# Minibinder edits against a bacterial abasic site processing protein

The target is a bacterial abasic site processing protein, possibly a single domain of it: MCGRAYSTFSDEELYFRYLNRKIWPWPVETKALEIRPNYNMCPTQTAPVVCVSEGRLCVLPMRWGLVPGWAKSVKDADKYSMINARSEEIAEKRSYKAALQKRRCIVPVSGFFEWKREAGANKRPFAVSLKGEPIMGIAGIYEHWVSKESEEVVDSFALVTTAANSFMKEIHDRMPVILGEEDEEGWLDPANSDPASVVKFMKSCPSEWLDSYEVSKAVNSPRNNSPQVLLKLSA

The starting design is an 84-residue minibinder: MSEAEEVFAEFLKRRLGVSLEEFREILRAYREFKREVKEGSREVEVSGKRLRITLYEERPRYIRKDNVLRFYLEGVYLSVELLN

In silico complex, binder last:
């Protein structure tokens, strides 16, 4: 289950990667980005999310943990733990299918953590990232929720997951859908609403894209949010 | 200045310590260079800073250097590297 990530890229790197590019088919919203490193990103936290909103390519702050339009409150939505959407079921799940049709996004991270199960309930945490690239674009879906009581607005996302490739199988049986740059436009395009055309993006990436290393169990506590959680564990 | 130029100036200031006056000279040099070639490198000196401007036909891959800024401006990918 993909439930922990990290972002060590700068706002300059994020801007260059998504907002400062040759040609998107959409006008780009170039509002200033204010991002800080997050070495231990967890559900309920806010992250920068790339999407096409009102015909414009944007980077918007969104909450990790989907809050569907029917939810009474954020707290009620959290009872269902909608942090990941399985690609095998996403088109058929009532909580996800409308977002998959029209509200797809990209969640940029530097990498993610995953715990390898060992005998005796021991779990070994690994940091997983792309070789030679500072930003991993994870496929997501998002919702725009408005409280019926207070008119509070919450934008929220879930990550799309799929079966592990051969690299990730050594750690865990699931992985996030990591998009290649050539797939980003098609994934983001709200006019591309046919489920058959969307399903092709929701695949495991090539194993050779990934690198990993073991980190200390300091990452286990979300309160440990410093570069130390990314240090390679000594052999 | 255009919105992209403003962002470029701010990033050059933060990353490379480039003043607004120096930015204007860098921008002029970049515009001149891109009229001459589609890709390649050129060194310029601006107020004692030695800079390398590189033009790319495609988005350049990540460069692990603190003294380099990558950008897309006026139809061209570029990098600016502080050499001193």
């Amino acid at each position: 289950m993909c439930g922990r990530a990290y972002s060590t890229f700068s706002d300059e790197e994020l801007y260059f990667r998504y907002l400062n590019r040759k040609i998107w088919p959409w006008p780009v919203e170039t509002k200033a980005l204010e991002i800080r490193p997050n070495y231990n990103m967890c559900p309920t936290q806010t992250a920068p999310v790339v999407c096409v909103s009102e015909g414009r390519l944007c980077v918007l702050p969104m909450r990790w943990g989907l809050v569907p339009g029917w939810a009474k409150s954020v707290k009620d939505a959290d009872k269902y733990s909608m942090i990941n959407a399985r690609s095998e079921e996403i088109a058929e799940k009532r909580s996800y299918k409308a977002a998959l049709q029209k509200r797809r996004c990209i969640v940029p991270v530097s990498g993610f953590f995953e715990w390898k199960r060992e005998a005796g309930a021991n779990k070994r945490p690994f940091a997983v990232s792309l070789k030679g690239e500072p930003i991993m674009g994870i496929a997501g879906i998002y919702e725009h929720w408005v409280s019926k009581e207070s008119e509070e607005v919450v934008d929220s996302f879930a990550l799309v997951t799929t079966a592990a490739n051969s690299f990730m199988k050594e750690i865990h049986d699931r992985m996030p859908v990591i998009l290649g740059e050539e797939d980003e436009e098609g994934w983001l395009d709200p006019a591309n609403s046919d489920p058959a055309s969307v399903v092709k993006f929701m695949k495991s990436c090539p194993s050779e894209w990934l690198d990993s290393y073991e980190v200390s169990k300091a990452v286990n506590s979300p309160r440990n949010n410093s570069p130390q959680v990314l240090l390679k564990l000594s052999a | 200045m255009s919105e992209a130029e403003e962002v470029f100036a701010e990033f050059l200031k933060r990353r490379l310590g480039v003043s607004l006056e120096e930015f204007r000279e860098i921008l002029r040099a970049y515009r001149e260079f891109k009229r001459e070639v589609k890709e390649g490198s050129r060194e310029v000196e601006v107020s004692g800073k030695r800079l390398r401007i590189t033009l790319y036909e495609e988005r350049p891959r990540y460069i692990r250097k603190d003294n380099v800024l990558r950008f897309y401006l006026e139809g061209v990918y570029l990098s600016v590297e502080l050499l001193n």

The site centres on a helical stretch of the target bearing acidic Asp11, Glu12 and Glu13, aromatic Tyr15 and Phe16, and polar Asn20. Around it lie the target's Glu181 and loops containing Arg21, Lys22, Thr30 and Pro134. The binder meets this surface with helix 1, strands 3 and 4, and the loop around Arg59.

All structures and effects described here come from computation, not measurement. Each mutant is compared with the baseline, the best design up to that point.

## Helix 1 and the acidic patch

The first mutant combines Glu3→Leu and Tyr62→Lys. The binder's Glu3 hydrogen-bonds to target Thr30, and its Tyr62 rests against target Pro134. The mutant is predicted to engage the target about as tightly as the baseline, which stands. Leu3 packs against Thr30, while Lys62 only grazes target Gly132. A new salt bridge from binder Arg61 to target Glu181 may offset what is lost.

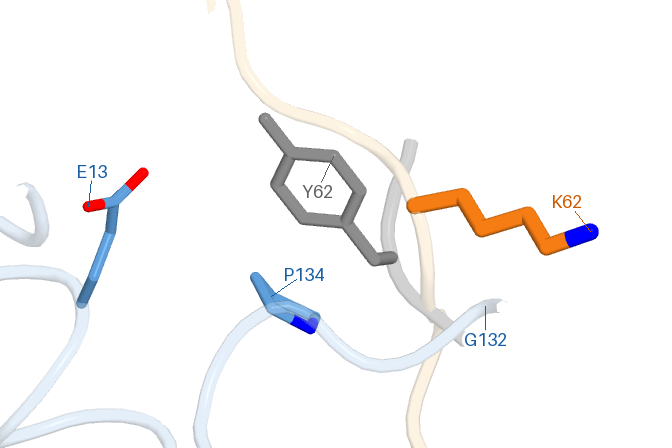
Tyr62→Lys beside target Glu13, Gly132 and Pro134, with the old side chain gray, the new one orange and target residues blue. Each close-up shows one of several predicted models, with close polar atoms joined by dashes; some don't hold up in repeat predictions, and the text doesn't count them.

Arg15→Gln and Glu57→Ala alter a binder arginine that pairs with target Glu12 and a glutamate that brushes target Lys22. In the prediction, the pair seems to hurt binding and is dropped. Gln15 scarcely reaches Glu12, and Ala57 has no stable contact. Losing a positive charge beside the acidic patch is a plausible cause, although the edits are not tested separately.

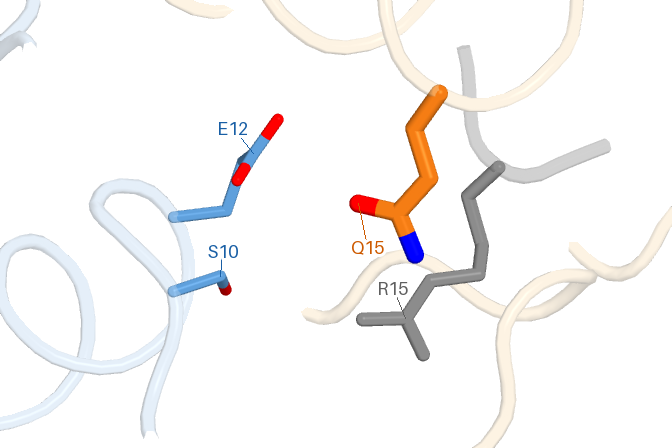
Arg15→Gln with target Ser10 and Glu12.

Phe11→Val replaces the binder ring that lies against target Glu12 and Tyr15. This edit is a large downgrade to predicted binding, and no reliable bound arrangement emerges. A short, branched valine probably cannot cover the surface that the ring spans.

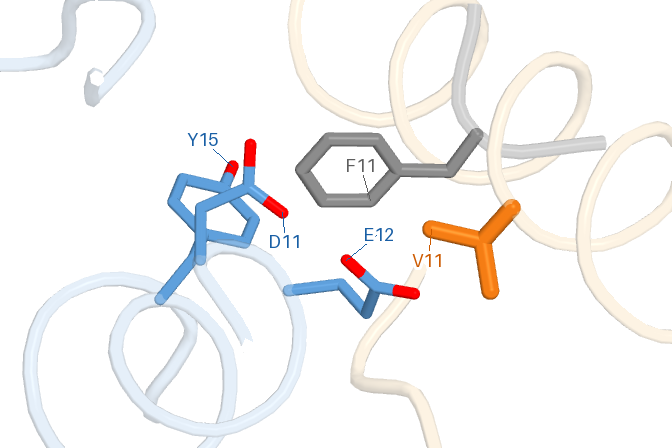
Phe11→Val with target Asp11, Glu12 and Tyr15.

## Strand 3 and the surface around target Phe16

Ser19→Asp and Arg70→Leu change a binder loop residue with no lasting target contact and a strand residue that leans on target Phe16. The mutant is expected to bind about as tightly as the baseline and is not adopted. Asp19 stays clear of the target, and Leu70 keeps the Phe16 contact, suggesting that this contact needs nonpolar surface more than charge.

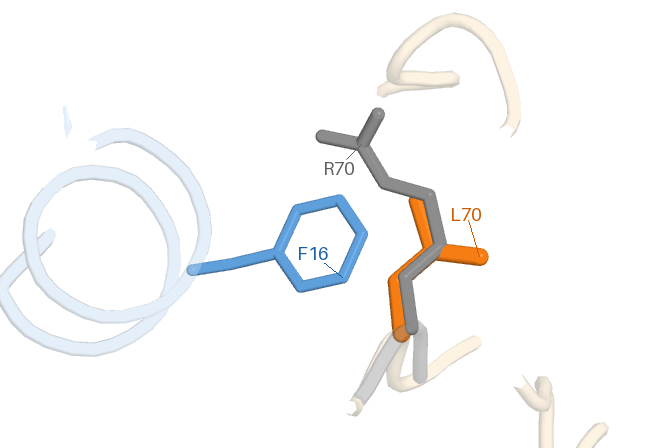
Arg70→Leu with target Phe16.

Phe71→Met removes a binder ring that touches both Tyr15 and Asn20 of the target. The edit appears to weaken modelled binding and is set aside. Met71 retains only Tyr15, and binder Arg14 loses its salt bridge to target Glu12. A flat, rigid ring likely bridges Tyr15 and Asn20 better than a flexible chain.

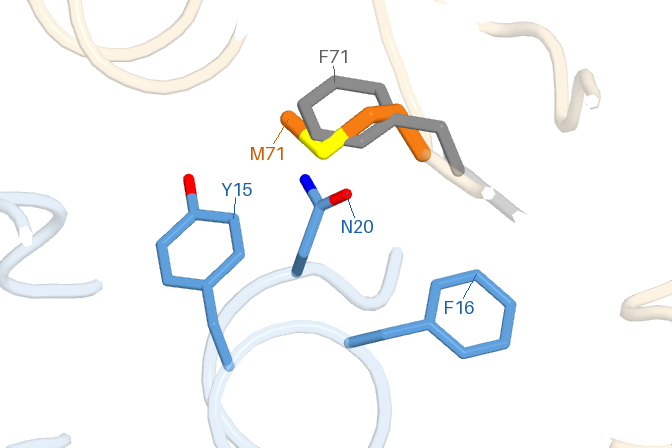
Phe71→Met with target Tyr15, Phe16 and Asn20.

Arg70→Pro returns to the binder arginine lying on target Phe16. It amounts to an upgrade in predicted binding and becomes the baseline. Pro70 still meets Phe16, binder Tyr62 joins it there, and binder Arg61 reaches target Glu133. Since the leucine mutant gains the same Tyr62 contact without benefit, proline may help by restraining the backbone in a suitable shape.

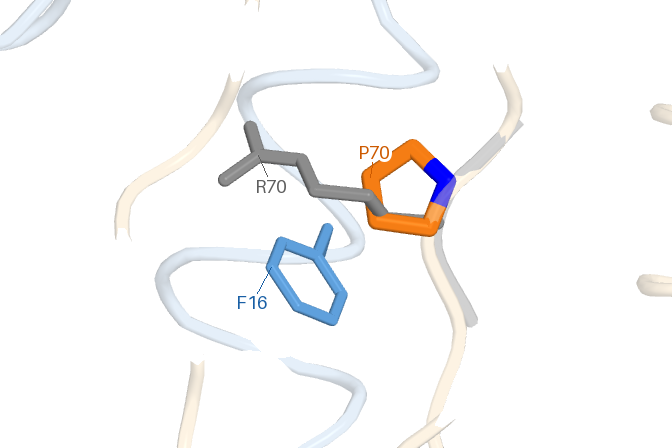
Arg70→Pro with target Phe16.

Arg59→Tyr and Tyr77→Met come next. Binder Arg59 packs against target Phe16 and pairs with Glu181, though it sits near the target's like-charged Arg17 and Arg21. Binder Tyr77 contacts target Phe16 and Lys22 and hydrogen-bonds to the Lys22 backbone. The mutant is predicted to bind far less tightly, has no dependable placement on the target, and is discarded. The edits remove a charge and a hydroxyl that both have polar partners, and either loss could be responsible.

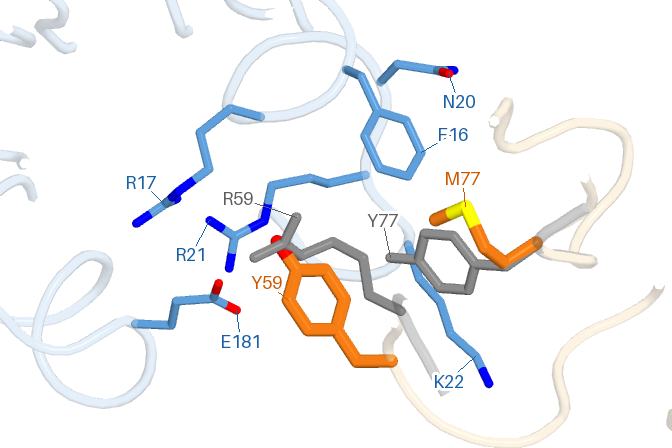
Arg59→Tyr and Tyr77→Met, overlaid on the baseline's pose, with target Phe16, Arg17, Asn20, Arg21, Lys22 and Glu181.

Val7→Ile is paired with Tyr72→Arg. Binder Val7 touches target Tyr15, while binder Tyr72 lies along target Asn20, Arg21 and Lys22, with a backbone hydrogen bond to Asn20. The pair seems to help computed binding, and both edits are carried forward. Ile7 stays on Tyr15, and Arg72 keeps the backbone bond while adding a hydrogen bond to the Asn20 backbone. Binder Arg15 gains a hydrogen bond to target Ser10, and binder Arg59 and Pro60 leave Phe16. Extra nonpolar bulk, added hydrogen bonding or this broader shift could explain the gain.

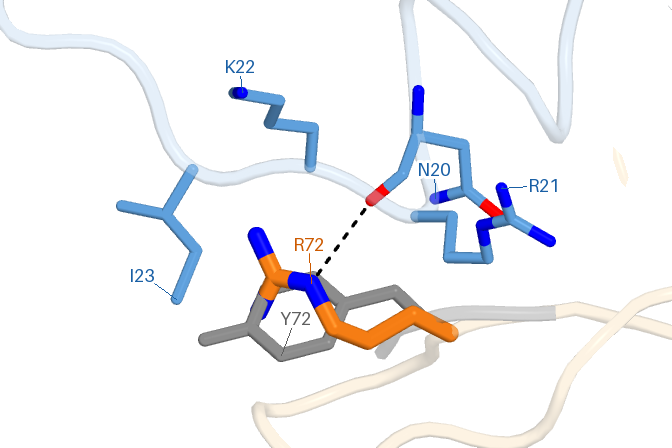
Tyr72→Arg with target Asn20, Arg21, Lys22 and Ile23.

## Helix 1 and the loop near target Arg21

Phe11→Met and Arg61→Lys replace the binder ring on target Glu12 and Tyr15 and an arginine that skims target Arg21 and Glu133. Together they are a downgrade to predicted binding and are not kept. Met11 preserves the ring's partners, Lys61 just brushes Arg21, and binder Arg72 loses its added bond to the target's Asn20 backbone. Methionine may fill the space less well than phenylalanine, but Lys61 could also contribute.

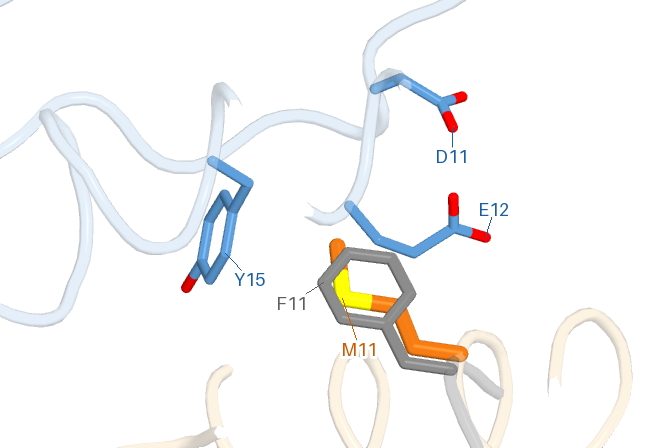
Phe11→Met with target Asp11, Glu12 and Tyr15.

Ala4→Val enlarges a binder helix residue that has no persistent target contact. The mutant engages the target about as tightly as the baseline in the prediction, so the baseline is unchanged. Val4 approaches target Tyr15, Asn20 and Thr30, apparently too lightly to matter.

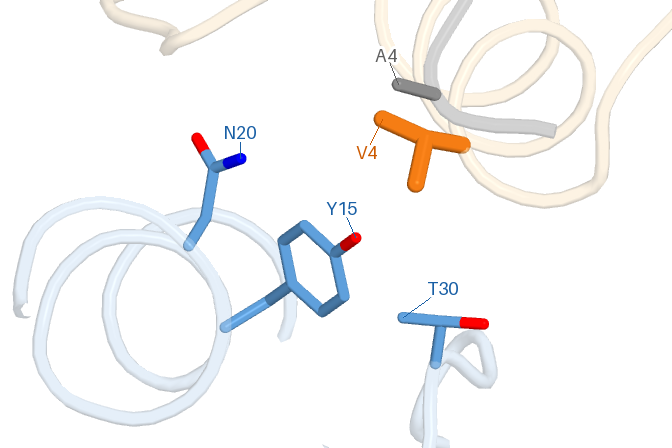
Ala4→Val with target Tyr15, Asn20 and Thr30.

Phe11→Leu accompanies Arg59→Lys. Binder Phe11 lies on target Glu12 and Tyr15, and binder Arg59 now rests against target Arg21 while pairing with Glu181. The combination seems to hurt predicted binding severely, yields no credible complex, and is dropped. Both edits preserve general character, so the ring's shape or arginine's longer reach may matter, though their effects cannot be separated.

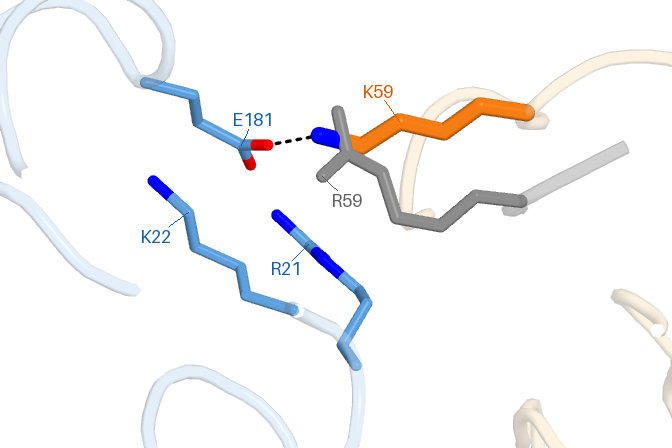
Arg59→Lys with target Arg21, Lys22 and Glu181.

Ala4→Val reappears with Glu10→Leu, and neither original binder residue holds a steady target contact. The pair is an upgrade to modelled binding and forms the new baseline. Val4 makes the same faint contacts as before, Leu10 grazes target Ala32, and binder Ile7 now packs against target Thr30 and Lys31. Because Val4 alone is neutral, the gain points to Leu10, by itself or with Val4. Trading a charge for a nonpolar side chain may let helix 1 settle against this target loop.

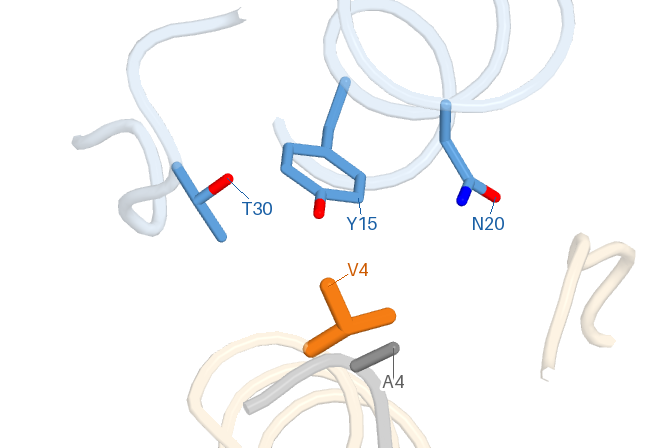
Ala4→Val with target Tyr15, Asn20 and Thr30.

Leu10→Ala and Arg61→Gln shorten the binder leucine near target Ala32 and replace an arginine that now makes a backbone hydrogen bond to target Arg21. The mutant is expected to bind much less tightly and is set aside. Neither new residue keeps a stable contact, and binder Ile7 loses target Lys31. This fits a supporting role for Leu10, but the lost hydrogen bond may count as much.

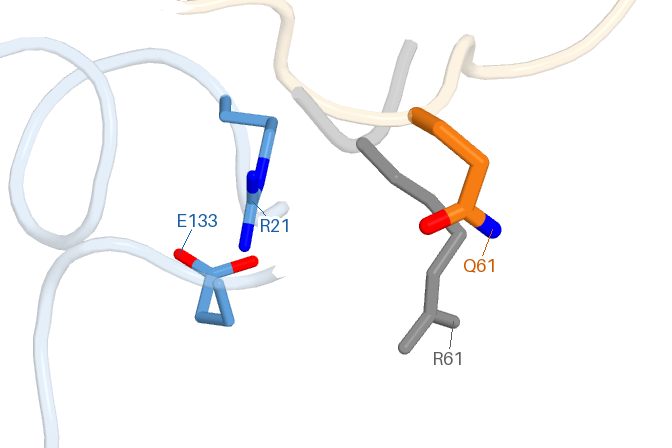
Arg61→Gln with target Arg21 and Glu133.

## Strands 3 and 4 and their neighbours

Arg72→Thr is combined with Tyr77→Glu. Binder Arg72 has its backbone bond to target Asn20 and contacts Asn20 and Ile23. Binder Tyr77 now lies against target Arg21 and hydrogen-bonds to its backbone. The pair appears to weaken predicted binding greatly and is not retained. Thr72 holds Asn20 but misses Ile23, Glu77 hardly touches Arg21, and binder Arg59 loses its salt bridge to target Glu181. The shorter side chains probably lack the necessary reach, and an opposite charge near Arg21 does not compensate.

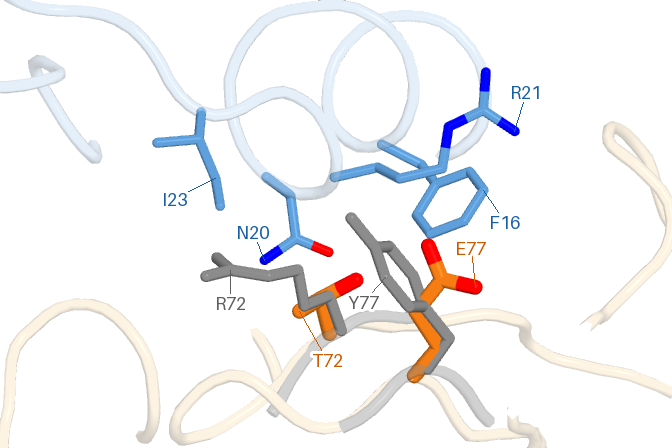
Arg72→Thr and Tyr77→Glu with target Phe16, Asn20, Arg21 and Ile23.

Arg72→Met and Tyr77→Phe revisit the binder residues facing target Asn20, Ile23 and Arg21. They amount to a large downgrade in computed binding, and the baseline stands. Met72 spreads along target Asn20, Arg21 and Lys22, while Phe77 moves to target Phe16 and Lys22. Binder Arg59 and Pro60 return to Phe16, resembling the earlier arrangement. Without its hydroxyl, residue 77 cannot make the side-chain bond to the Arg21 backbone, a possible cause alongside the loss of Arg72.

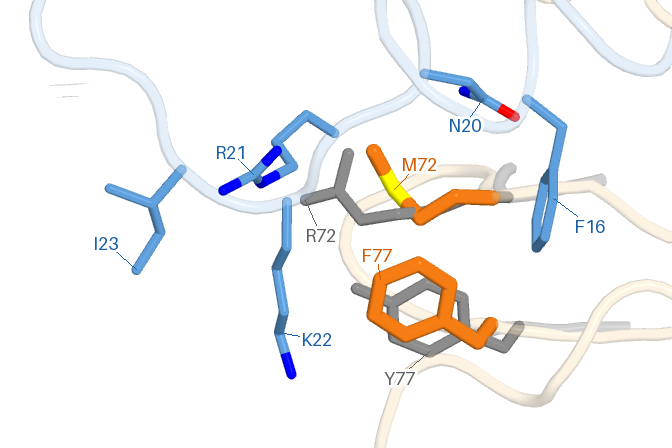
Arg72→Met and Tyr77→Phe with target Phe16, Asn20, Arg21, Lys22 and Ile23.

Arg14→Gly and Phe71→Leu remove the binder's salt bridge to target Asp11 and its ring against target Tyr15 and Asn20. The mutant is predicted to engage far less tightly, with no trustworthy binding mode, and is discarded. Leucine may span the ring's partners poorly, as methionine does, while glycine both removes a charge and tends to destabilize helices.

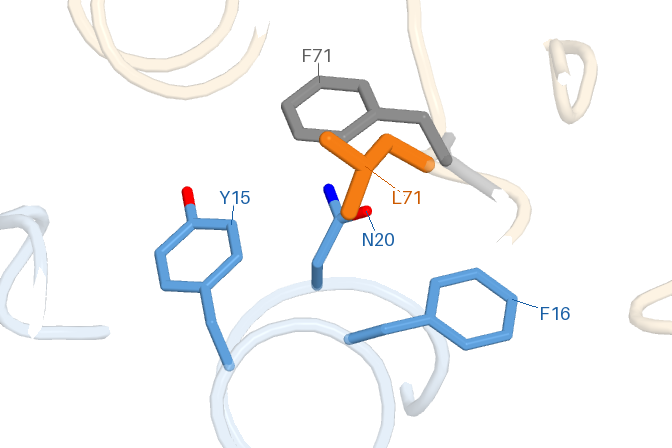
Phe71→Leu, overlaid on the baseline's pose, with target Tyr15, Phe16 and Asn20.

Glu3→Gln and Leu69→Asn change binder residues that, respectively, brush target Thr30 and pack against target Glu12. The pair seems to hurt modelled binding substantially and is dropped. Gln3 settles on Thr30, and Asn69 shifts to target Phe16. Binder Arg15 loses its bond to target Ser10, and binder Arg64 loses target Glu13 and the Thr8 backbone. A polar residue at 69 may unsettle this region, though Gln3 cannot be excluded.

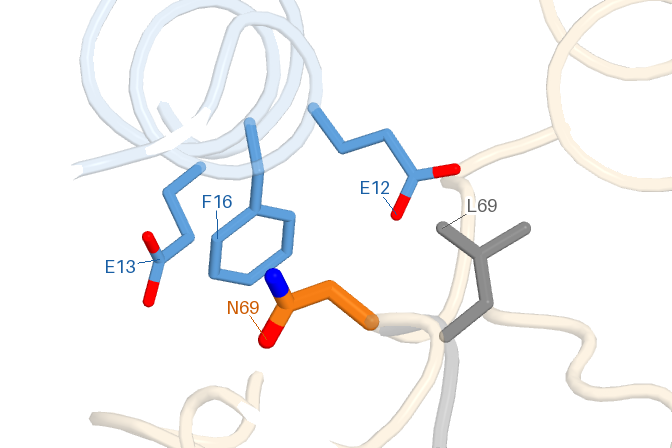
Leu69→Asn with target Glu12, Glu13 and Phe16.

Leu69→Ser and Pro70→Trp replace the binder neighbours resting on target Glu12 and Phe16. They are a large downgrade to predicted binding and are not adopted. Both new residues hydrogen-bond to Glu12, Trp70 through the backbone, and Trp70 still meets Phe16. Binder Tyr62 leaves target Pro134 for Glu13 and Phe16. The added contacts do not explain the decline, which may reflect the loss of leucine's packing or proline's rigidity.

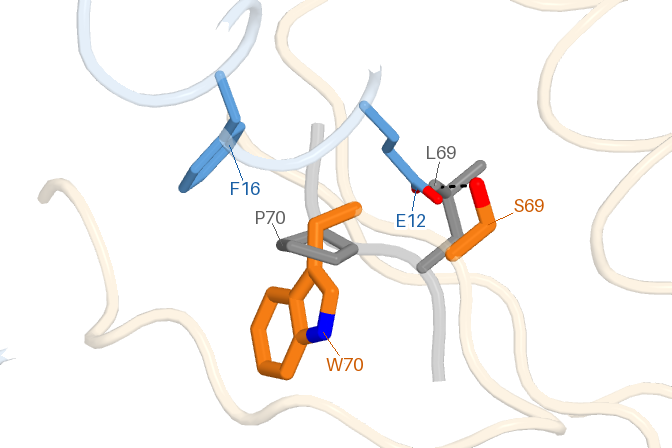
Pro70→Trp and Leu69→Ser with target Glu12 and Phe16.

## The overall interface

The best design carries Ala4→Val, Val7→Ile, Glu10→Leu, Arg70→Pro and Tyr72→Arg. It has a confidently modelled interface and is predicted to bind far better than the starting design.

Its sequence is: MSEVEEIFALFLKRRLGVSLEEFREILRAYREFKREVKEGSREVEVSGKRLRITLYEERPRYIRKDNVLPFRLEGVYLSVELLN

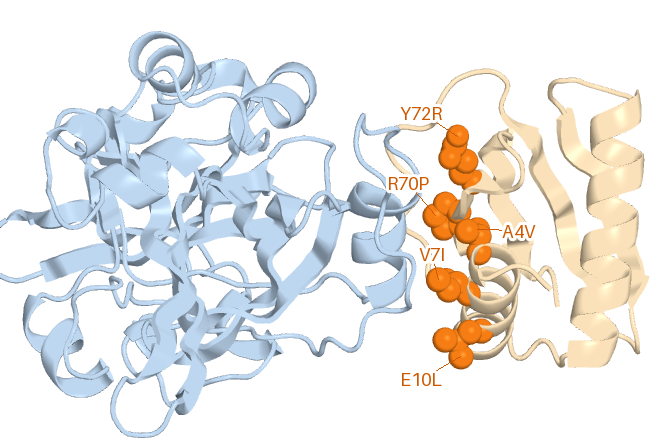
The final complex, with the target pale blue, the binder pale orange and side chains that differ from the start as orange spheres.

The predictions favor a nonpolar centre, with binder Phe11 and Phe71 against target Tyr15 and Pro70 against target Phe16. These positions have the clearest support, because each is tested by a single edit. Binder Ile7 and Leu10 extend the nonpolar surface toward the target's Thr30–Ala32 loop, and Leu69 covers the side chain of target Glu12.

Around this centre, the predictions favor long, positive side chains facing the target's acids: binder Arg14 at Asp11, Arg15 at Glu12, Arg64 at Glu13 and Arg59 at Glu181. Binder Arg61, Arg72 and Tyr77 supply hydrogen bonds to target Asn20 and Arg21. These preferences are less certain, since they rest on paired edits or, for Arg64, on contacts alone.

On the same computed evidence, a binder should avoid aliphatic replacements for either central phenylalanine, small polar residues at 69, and the loss of the arginines' charges or Tyr77's hydroxyl.